# A minibinder against a Chloroflexota pyridoxamine 5'-phosphate oxidase domain protein

A tryptophan on one of the target's helices was the most distinctive residue of the site, with side chains from two binder helices gathered around its ring. The target was a pyridoxamine 5'-phosphate oxidase N-terminal domain-containing protein from Chloroflexota, possibly a single domain of it, and the binder was a 78-residue minibinder. All structures and outcomes here came from computation, and no affinity was measured.

Target sequence: MKEEHKPVNSIFIKFDPEKREQITALLDQPVLARLATANPKTYQPHVVPLWYRWDGESVWISGFSSTRKFRELIANPKCAILIEPANPKESKIQGILFEGAADIIREDRALVIEKATQIYLRYLGEAGTQETEPQSWIHDPENLVAKLKPTKVFAW

Starting binder sequence: MNDKARDQARKFIVLFRKLREEGRLSPEGLREAEAYFRALIDSDDNDDDDPSDVYYLGRRFLHRYVPDFDSSDIFRYL

Computed backbone of the complex, before any changes:
């Protein structure tokens, strides 16, 4: 039956099922991502670590609009996100690279707070996320989220 | 560095001083941590750290110098 070979909008369709499972396992781990941006005037690349969350279709990141990484994303949404295992000996996947253009979300404060909280839960847990300082970061007017729905993925 | 990231760096300096007072951090560990976080605060070039980035760096220093520290206790010191 031909319908079964056309999975719905999965960036992972090119990988066999075992590799897709291994990719998903790595993406569940709260390791740092590396975000690559580029200055739209000079083309100078910039790469920094940050927290992230994979939702099954998109990578979510959060941070302050005044930082270089987000100033660059706002001006040039083309970016890449690299994820590596914290312990290479315990992972079959050694790297995942996502490429695409980010959607910046700043004005919808309820959505920013929701998505930033989901990121923070991965790294701080429930109790840690509810502490005064993380709550003040999540709710800061400068805080934004960016959503990368990748158009290309590489995994090795 | 934005004000909340700078605040977080200052709070980690205080945290490491408290751990030194408790005998849980070596004099060398305190010296290295203070130097690192003061350099972050004083750098004119640091325009990329969010407060969560500084928090992560503080956890890395804790793991390196106080490996049995329970990360859930960090905010008790801040």
């Amino acid at each position: 039956m031909k319908e079964e070979h056309k999975p719905v909008n999965s960036i992972f369709i090119k990988f066999d099922p075992e590799k897709r499972e291994q990719i998903t396992a790595l993406l569940d781990q709260p390791v740092l991502a590396r975000l690559a941006t580029a200055n739209p005037k000079t083309y100078q690349p910039h790469v920094v670590p940050l927290w992230y969350r994979w939702d099954g279709e998109s990578v979510w990141i959060s941070g302050f609009s005044s930082t270089r990484k987000f100033r660059e994303l706002i001006a040039n949404p083309k970016c890449a996100i690299l994820i590596e295992p914290a312990n290479p000996k315990e992972s079959k996947i050694q790297g995942i690279l996502f490429e695409g253009a980010a959607d910046i979300i700043r004005e919808d404060r309820a959505l920013v707070i929701e998505k930033a909280t989901q990121i923070y839960l991965r790294y701080l847990g429930e109790a840690g996320t509810q502490e005064t300082e993380p709550q003040s970061w999540i709710h800061d007017p400068e805080n934004l989220v960016a959503k990368l729905k990748p158009t290309k993925v590489f995994a090795w | 560095m934005n004000d909340k990231a700078r605040d977080q760096a200052r709070k980690f300096i205080v945290l490491f001083r408290k751990l030194r007072e408790e005998g849980r951090l070596s004099p060398e560990g305190l010296r290295e941590a203070e130097a690192y976080f003061r350099a972050l605060i004083d750098s004119d070039d640091n325009d990329d750290d969010d407060p969560s980035d500084v928090y992560y760096l503080g956890r890395r220093f804790l793991h390196r110098y106080v490996p049995d520290f329970d990360s859930s206790d960090i905010f008790r010191y801040l």

That tryptophan, target Trp137, met Lys4 and Gln8 from binder helix 1 and Pro51, Ser52 and Tyr55 from helix 3. An acidic binder loop carrying Asp47, Asp48 and Asp50 faced target Arg68, Lys69 and Arg71, while Phe75 on binder helix 4 lay against target Glu131, Glu133 and Pro134. Each round was built on and compared with the working design, meaning the best design up to that point.

## Helix 3 and its neighbours

Round 1 combined Tyr56→Ile with Ser72→Ala, and predicted binding was improved. On helix 3, the tyrosine had touched only target Leu32, whereas isoleucine also reached target Leu50 and Trp51. A branched aliphatic side chain may have fitted this nonpolar patch better. Position 72, on helix 4, had no lasting target contact before or after, although its contribution was not tested separately. Both changes entered the working design.

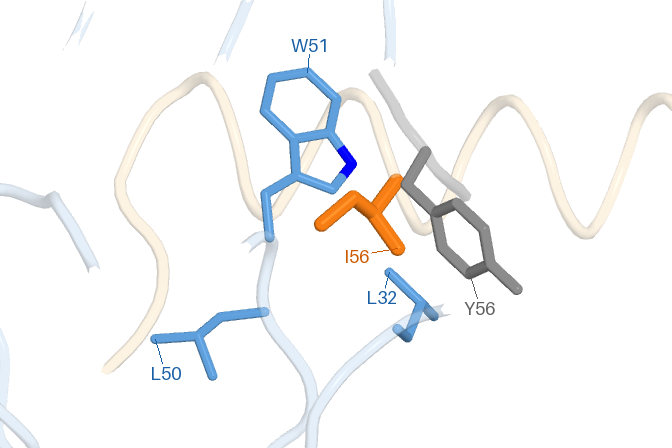
Tyr56→Ile, with the old side chain in gray, the new one in orange, and target Leu32, Leu50 and Trp51 in blue. Here and below, any dashes link polar atoms that lie close in one sampled model; the discussion ignores those that don't recur across predictions.

Round 2 brought Asp3→Pro and Asp53→Ala, leaving predicted binding essentially unchanged. Position 3, on helix 1, did not engage the target in either form. Alanine at 53 removed a salt bridge to target Lys69, but binder Asp50 formed one with the same lysine, which may have compensated. Neither change was kept.

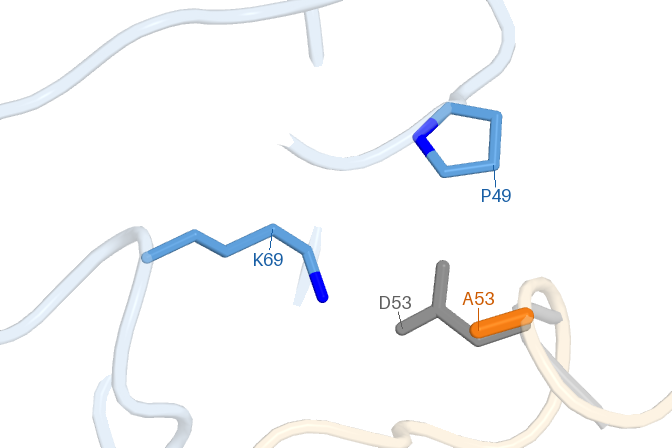
Asp53→Ala beside target Pro49 and Lys69.

With Lys4→Arg and Ser52→Tyr in round 3, predicted affinity decreased sharply. Arginine retained the salt bridge to target Asp140 but lost the hydrogen bond to the backbone of target Ser136. Serine had sat against target Trp51 and Trp137; tyrosine also reached target Tyr120 and hydrogen-bonded to the Trp51 backbone. Its bulk may have displaced the binder, whose Asn2 lost contact with target Phe64. The pair was discarded.

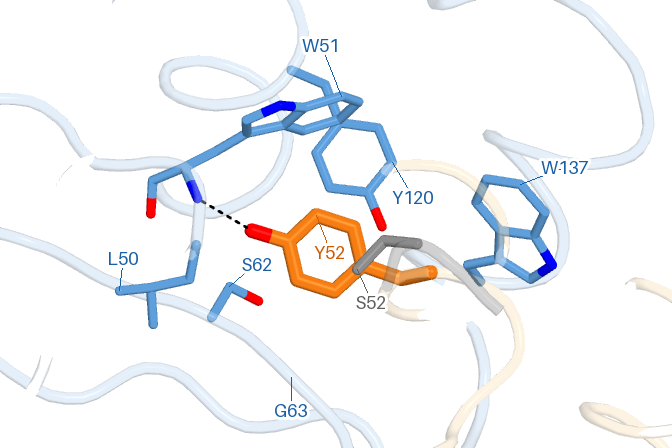
Ser52→Tyr among target residues including Trp51, Tyr120 and Trp137.

Round 4, Gln8→Lys with Asp53→Tyr, was predicted to weaken binding greatly. The glutamine had rested on target Trp137, and the aspartate had paired with target Lys69. The variant could not be placed reliably on the target, so its new contacts were unknown, and it was dropped.

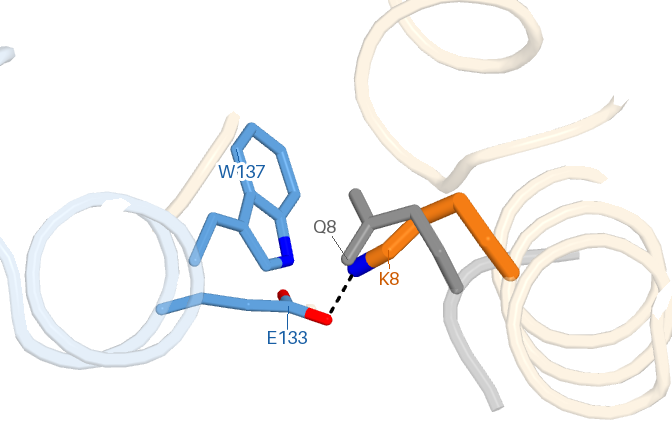
Gln8→Lys with target Glu133 and Trp137.

Round 5 introduced Lys4→Ala, Asp49→Phe and Asp53→Ala, and predicted affinity stayed about level. Alanine at 4 gave up the bonds to target Ser136 and Asp140, while loop position 49 only grazed target Thr67 with either side chain. Binder Asp50 again took up target Lys69 when Asp53 was removed. The charges at 4 and 53 thus seemed dispensable in this setting. The working design stood.

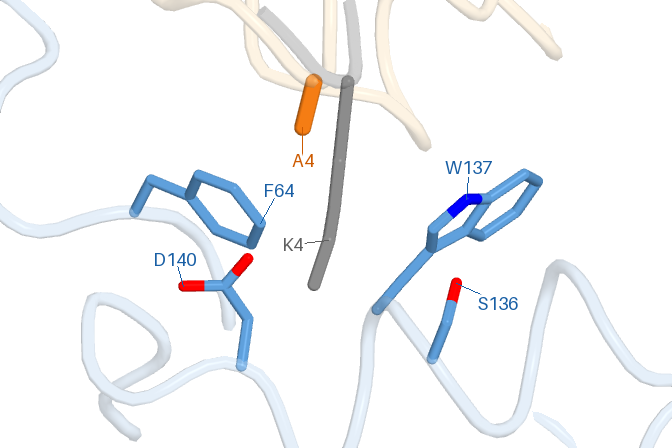
Lys4→Ala near target Phe64, Ser136, Trp137 and Asp140.

## The acidic loop and helix 4

Round 6 paired Asp47→Ala with Phe75→Arg, giving what was expected to be a far weaker binder. Alanine lost the salt bridge to target Arg71 and the main-chain hydrogen bond with target Arg68. Arginine at 75 formed a salt bridge to target Glu131 but abandoned target Pro134. An ion pair may have been a poor substitute for nonpolar contact with the proline ring, though the loop change could equally have been responsible. Neither was retained.

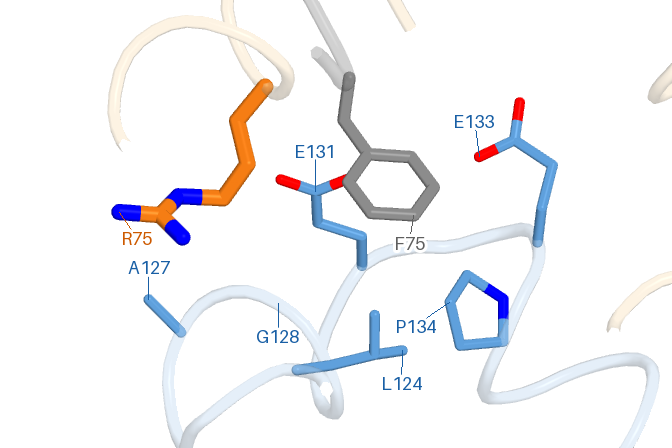
Phe75→Arg with target residues including Leu124, Glu131 and Pro134.

In round 7, Asp48→Glu and Pro51→Leu severely reduced predicted binding and were rejected. Binder Asp48 had hydrogen-bonded to target His46 and the backbone of target Arg68 and Lys69, besides pairing with the lysine's charge. Binder Pro51 had nestled against target Phe64 and Trp137. No dependable model of the complex emerged, so whether the longer acid or the larger hydrophobe fitted badly remained open.

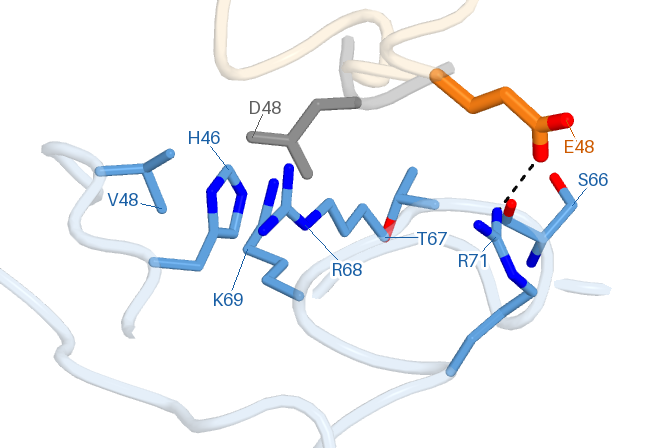
Asp48→Glu beside target residues including His46, Arg68 and Lys69.

Round 8 made the changes Lys11→Met, Asp47→Glu, Asp48→Gly and Ile56→Leu, with little effect on predicted affinity. Methionine lost helix 1's salt bridge to target Glu133, and glutamate paired with target Arg68 in place of Arg71. Leucine held target Leu32 and Trp51 but not Leu50. Glycine gave up the entire polar network of Asp48, so that network was apparently not essential here. New contacts, including binder Phe75 with target Trp137 and binder Arg76 with target Glu131, may have offset the losses. Nothing was carried forward.

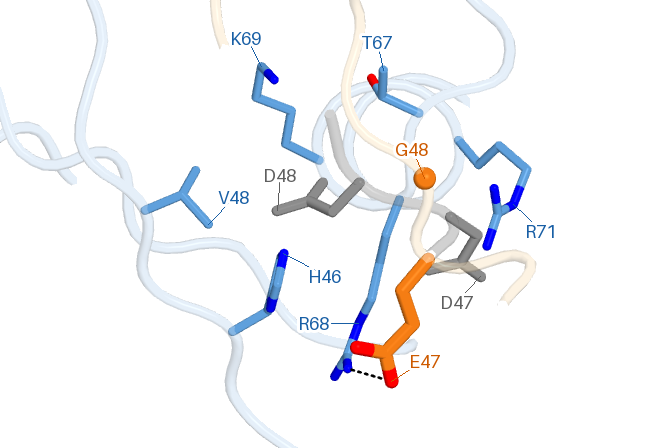
Asp48→Gly and Asp47→Glu facing target residues including His46, Arg68, Lys69 and Arg71.

Round 9 tested Asp53→Glu and Phe75→Ile, and predicted affinity fell steeply. Glutamate preserved the salt bridge to target Lys69. Isoleucine stayed against target Glu131 but lost Pro134, as arginine had, which made position 75 the likelier cause without isolating it. Binder Lys4 also shifted, losing its hydrogen bond to target Ser136. The variant was set aside.

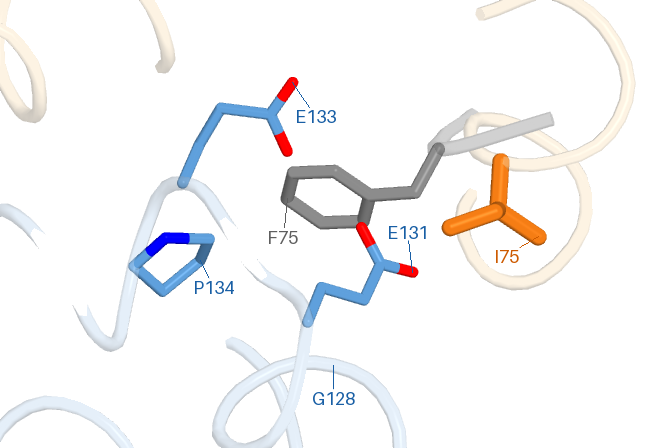
Phe75→Ile next to target Gly128, Glu131, Glu133 and Pro134.

Round 10 tested Gln8→Leu, Phe75→Leu and Tyr77→Arg, and predicted affinity increased. Leucine at 75 kept target Glu131 and Pro134 and added Leu124 and Gly128. It branches farther from the backbone than isoleucine, which may have let it fill this surface better. Leucine at 8 offered target Trp137 a nonpolar partner in place of an amide, while position 77 stayed out of regular contact. All three changes joined the working design, with the credit undivided.

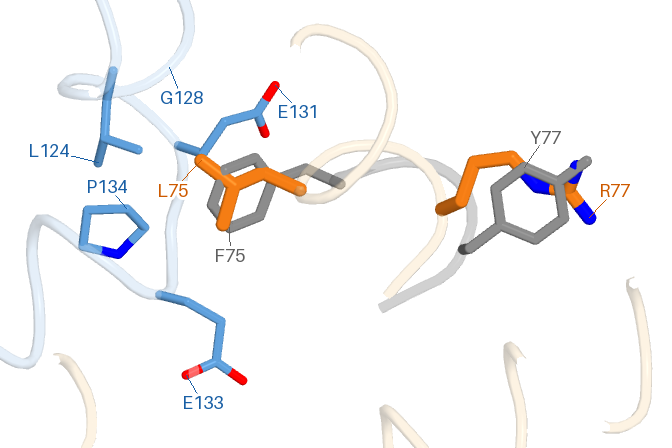
Phe75→Leu and Tyr77→Arg with target residues including Leu124, Gly128, Glu131 and Pro134.

## Helices 1 and 3 around the target's aromatic residues

Round 11 comprised Asn2→Asp, Leu8→Phe, Asp47→Glu and Asp53→Tyr; predicted binding was much reduced. Aspartate at 2 still touched target Phe64 but put a negative charge near target Glu142. Phenylalanine met target Glu133 as well as Trp137, and binder Tyr55 lost that tryptophan. Glutamate at 47 moved its salt bridge to target Arg68, and tyrosine at 53 exchanged target Lys69 for Pro49. Repulsion and crowding were both plausible causes, and the set was discarded.

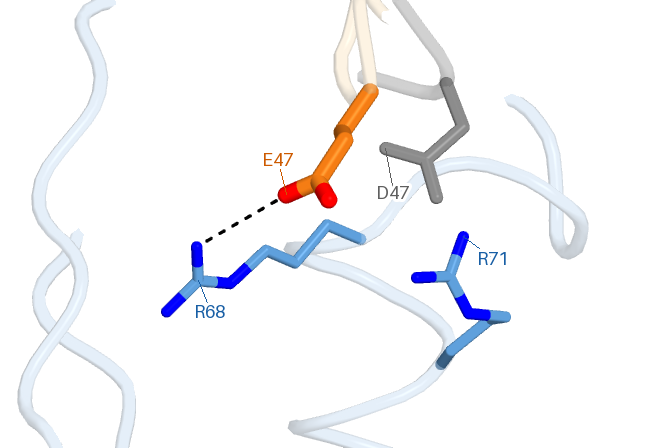
Asp47→Glu with target Arg68 and Arg71.

Asn2→Gln, Lys4→Tyr and Leu8→Arg, in round 12, were predicted to weaken binding drastically and were not kept. The replaced residues had tied the binder's N-terminal end to target Phe64, Ser136, Trp137 and Asp140. No trustworthy binding geometry was found. As in round 4, position 8 had received a positive charge, which may suit it poorly, but other changes came along both times.

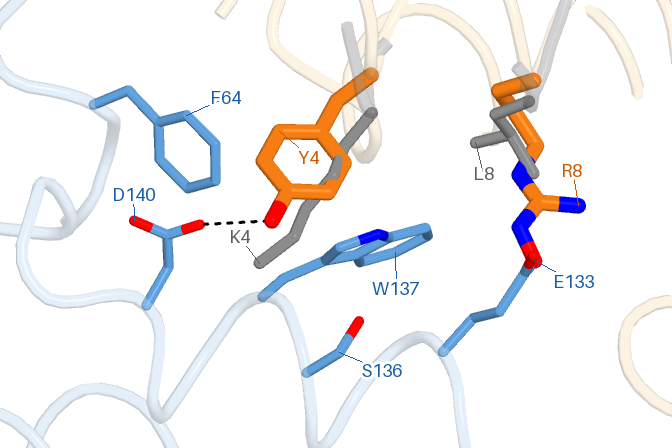
Lys4→Tyr and Leu8→Arg near target residues including Phe64, Trp137 and Asp140.

Round 13 used Asp47→His, Ser52→Ile and Asp53→Leu, and the result was expected to be a weaker binder. Isoleucine extended position 52 from target Trp51 to Tyr120 and Trp137. However, histidine merely brushed target Arg68 and leucine hardly reached target Pro49, so the aspartates' salt bridges to target Arg71 and Lys69 were gone. Removing both acids opposite a basic patch may have outweighed any benefit from added packing. The working design was left alone.

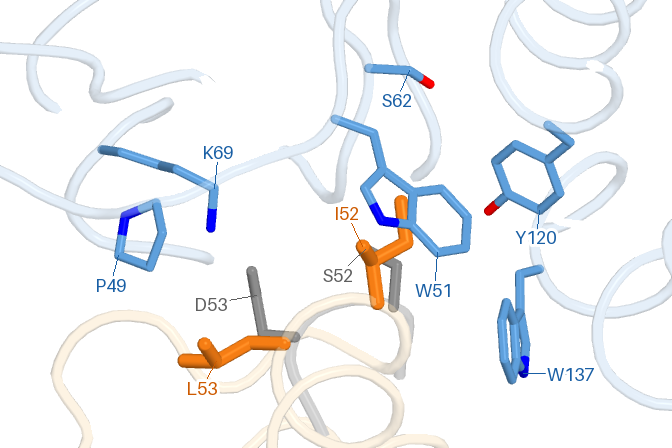
Ser52→Ile and Asp53→Leu among target residues including Pro49, Trp51, Lys69 and Trp137.

Round 14 grouped Asn2→Thr, Ala39→Gly, Ser52→Pro and Asp70→Thr, which together were predicted to strengthen binding. Proline touched both target Trp51 and Trp137, where serine in the working design had touched only Trp51. Its compact ring suits aromatic faces and is often comfortable near the start of a helix, making it a plausible but unproven source of the gain. Threonine at 2 stayed on target Phe64, and positions 39 (helix 2) and 70 (a loop) made no persistent target contact. A close approach between like charges, binder Arg60 and target Arg34, also disappeared. All four changes were adopted.

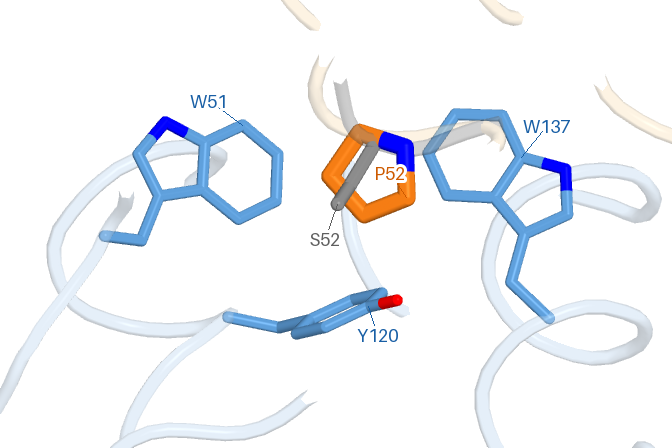
Ser52→Pro with target Trp51, Tyr120 and Trp137.

After Leu8→Tyr and Leu78→Asn in round 15, predicted affinity decreased by a wide margin. Tyrosine met the same target residues as leucine, Glu133 and Trp137, but binder Thr2 lost target Phe64 and binder Lys4 lost its hydrogen bond to target Ser136. The larger ring may have nudged helix 1 out of position. At the C-terminus, asparagine lost only a faint contact with target Glu133. Both changes were dropped.

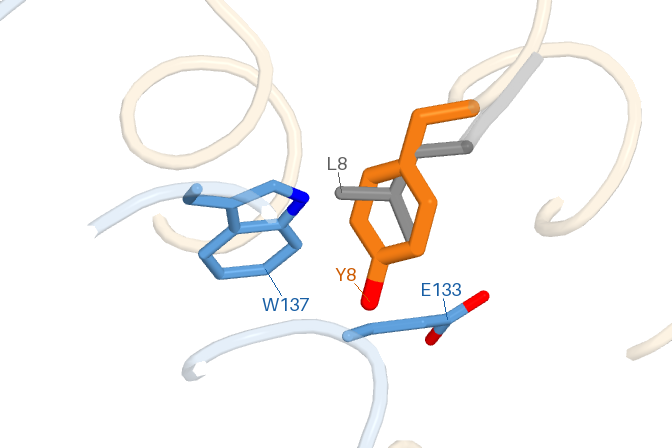
Leu8→Tyr beside target Glu133 and Trp137.

## Loop position 47 with helices 3 and 4

Round 16 introduced Ala33→Gly, Asp47→Glu, Asp68→Glu and Ser71→Asn, and predicted binding was about the same. Glutamate at 47 kept the main-chain hydrogen bond with target Arg68 and formed salt bridges with both Arg68 and Arg71. Asparagine stayed against target Leu124 and added a hydrogen bond to the backbone of target Tyr123. Binder positions 33 and 68 remained off the interface. The gains may have been cancelled by binder Asp48 losing its bond to the backbone of target Arg68. These changes were not adopted.

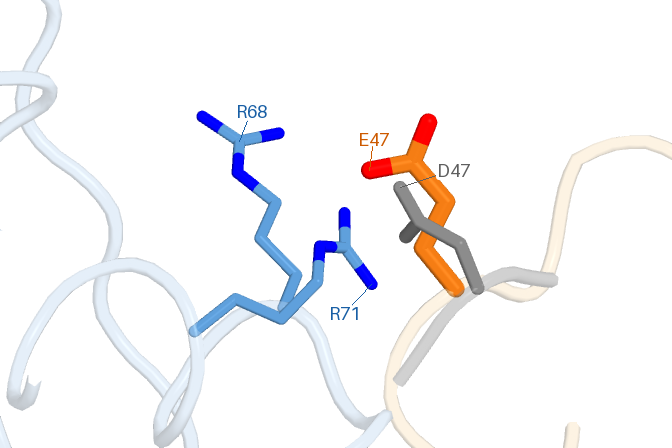
Asp47→Glu alongside target Arg68 and Arg71.

In round 17, Asp47→Leu and Pro52→Phe brought a large decrease in predicted affinity. Leucine lost hold of both target arginines, and neighbouring binder Asp48 lost some of its contact with target Arg68 and Lys69. Phenylalanine retained both target tryptophans and added Leu50, but like tyrosine earlier it may have been too large for the position. The pair was rejected.

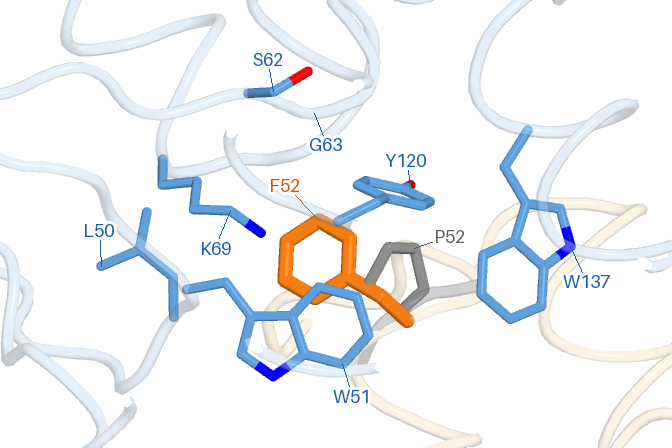
Pro52→Phe among target residues including Leu50, Trp51, Tyr120 and Trp137.

Round 18 combined Asp47→Gln, Pro51→Val, Ser71→Met and Leu75→Asn, and predicted binding was greatly reduced. The changes removed the charge facing target Arg71, replaced the proline against target Phe64 and Trp137, enlarged the residue beside target Leu124, and made the partner of target Pro134 polar. With no credible bound structure, these possible causes could not be separated, and the variant was discarded.

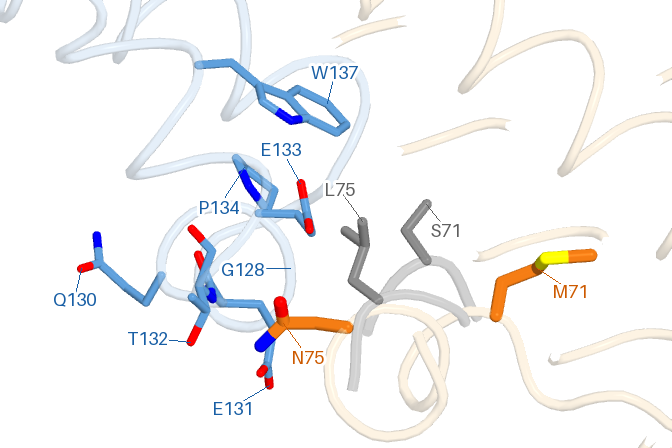
Leu75→Asn and Ser71→Met, laid onto the earlier design's pose, with target residues including Gly128, Glu131 and Pro134.

## The whole interface

The best design was the one from round 14, expected to be a far stronger binder than the start. It carried Tyr56→Ile and Ser72→Ala from round 1; Gln8→Leu, Phe75→Leu and Tyr77→Arg from round 10; and Asn2→Thr, Ala39→Gly, Ser52→Pro and Asp70→Thr from round 14.

Final binder sequence: MTDKARDLARKFIVLFRKLREEGRLSPEGLREAEAYFRGLIDSDDNDDDDPPDVYILGRRFLHRYVPDFTSADILRRL

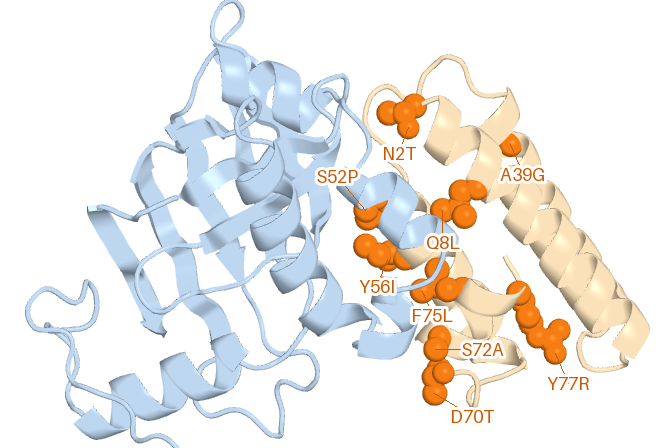
The final complex, with the target in pale blue, the binder in pale orange, and side chains that differ from the start as orange spheres.

The predictions favored compact nonpolar side chains on this target's hydrophobic surface, although every preference was inferred from changes made in groups. On binder helix 3, that meant prolines at 51 and 52 against target Phe64, Trp51 and Trp137, beside the unvaried Tyr55, and isoleucine or leucine at 56 against target Leu32 and Trp51. Leucine was favored at binder position 8, over target Trp137, and at 75, reaching from target Leu124 to Pro134. Opposite the target's basic patch, the predictions favored an acidic loop with aspartate or glutamate at 47. The charges at binder positions 4, 11, 48 and 53 could be lost in some combinations at little predicted cost.

The choices to avoid were those that accompanied weaker predicted binding: aromatic or positive residues at 8, replacement of proline at 51, bulky residues at 52 or 53, loss of the acid at 47, and isoleucine or a polar residue at 75. Larger side chains often touched more of the target in designs predicted to bind less well, which suggested that a close fit mattered more than added contact.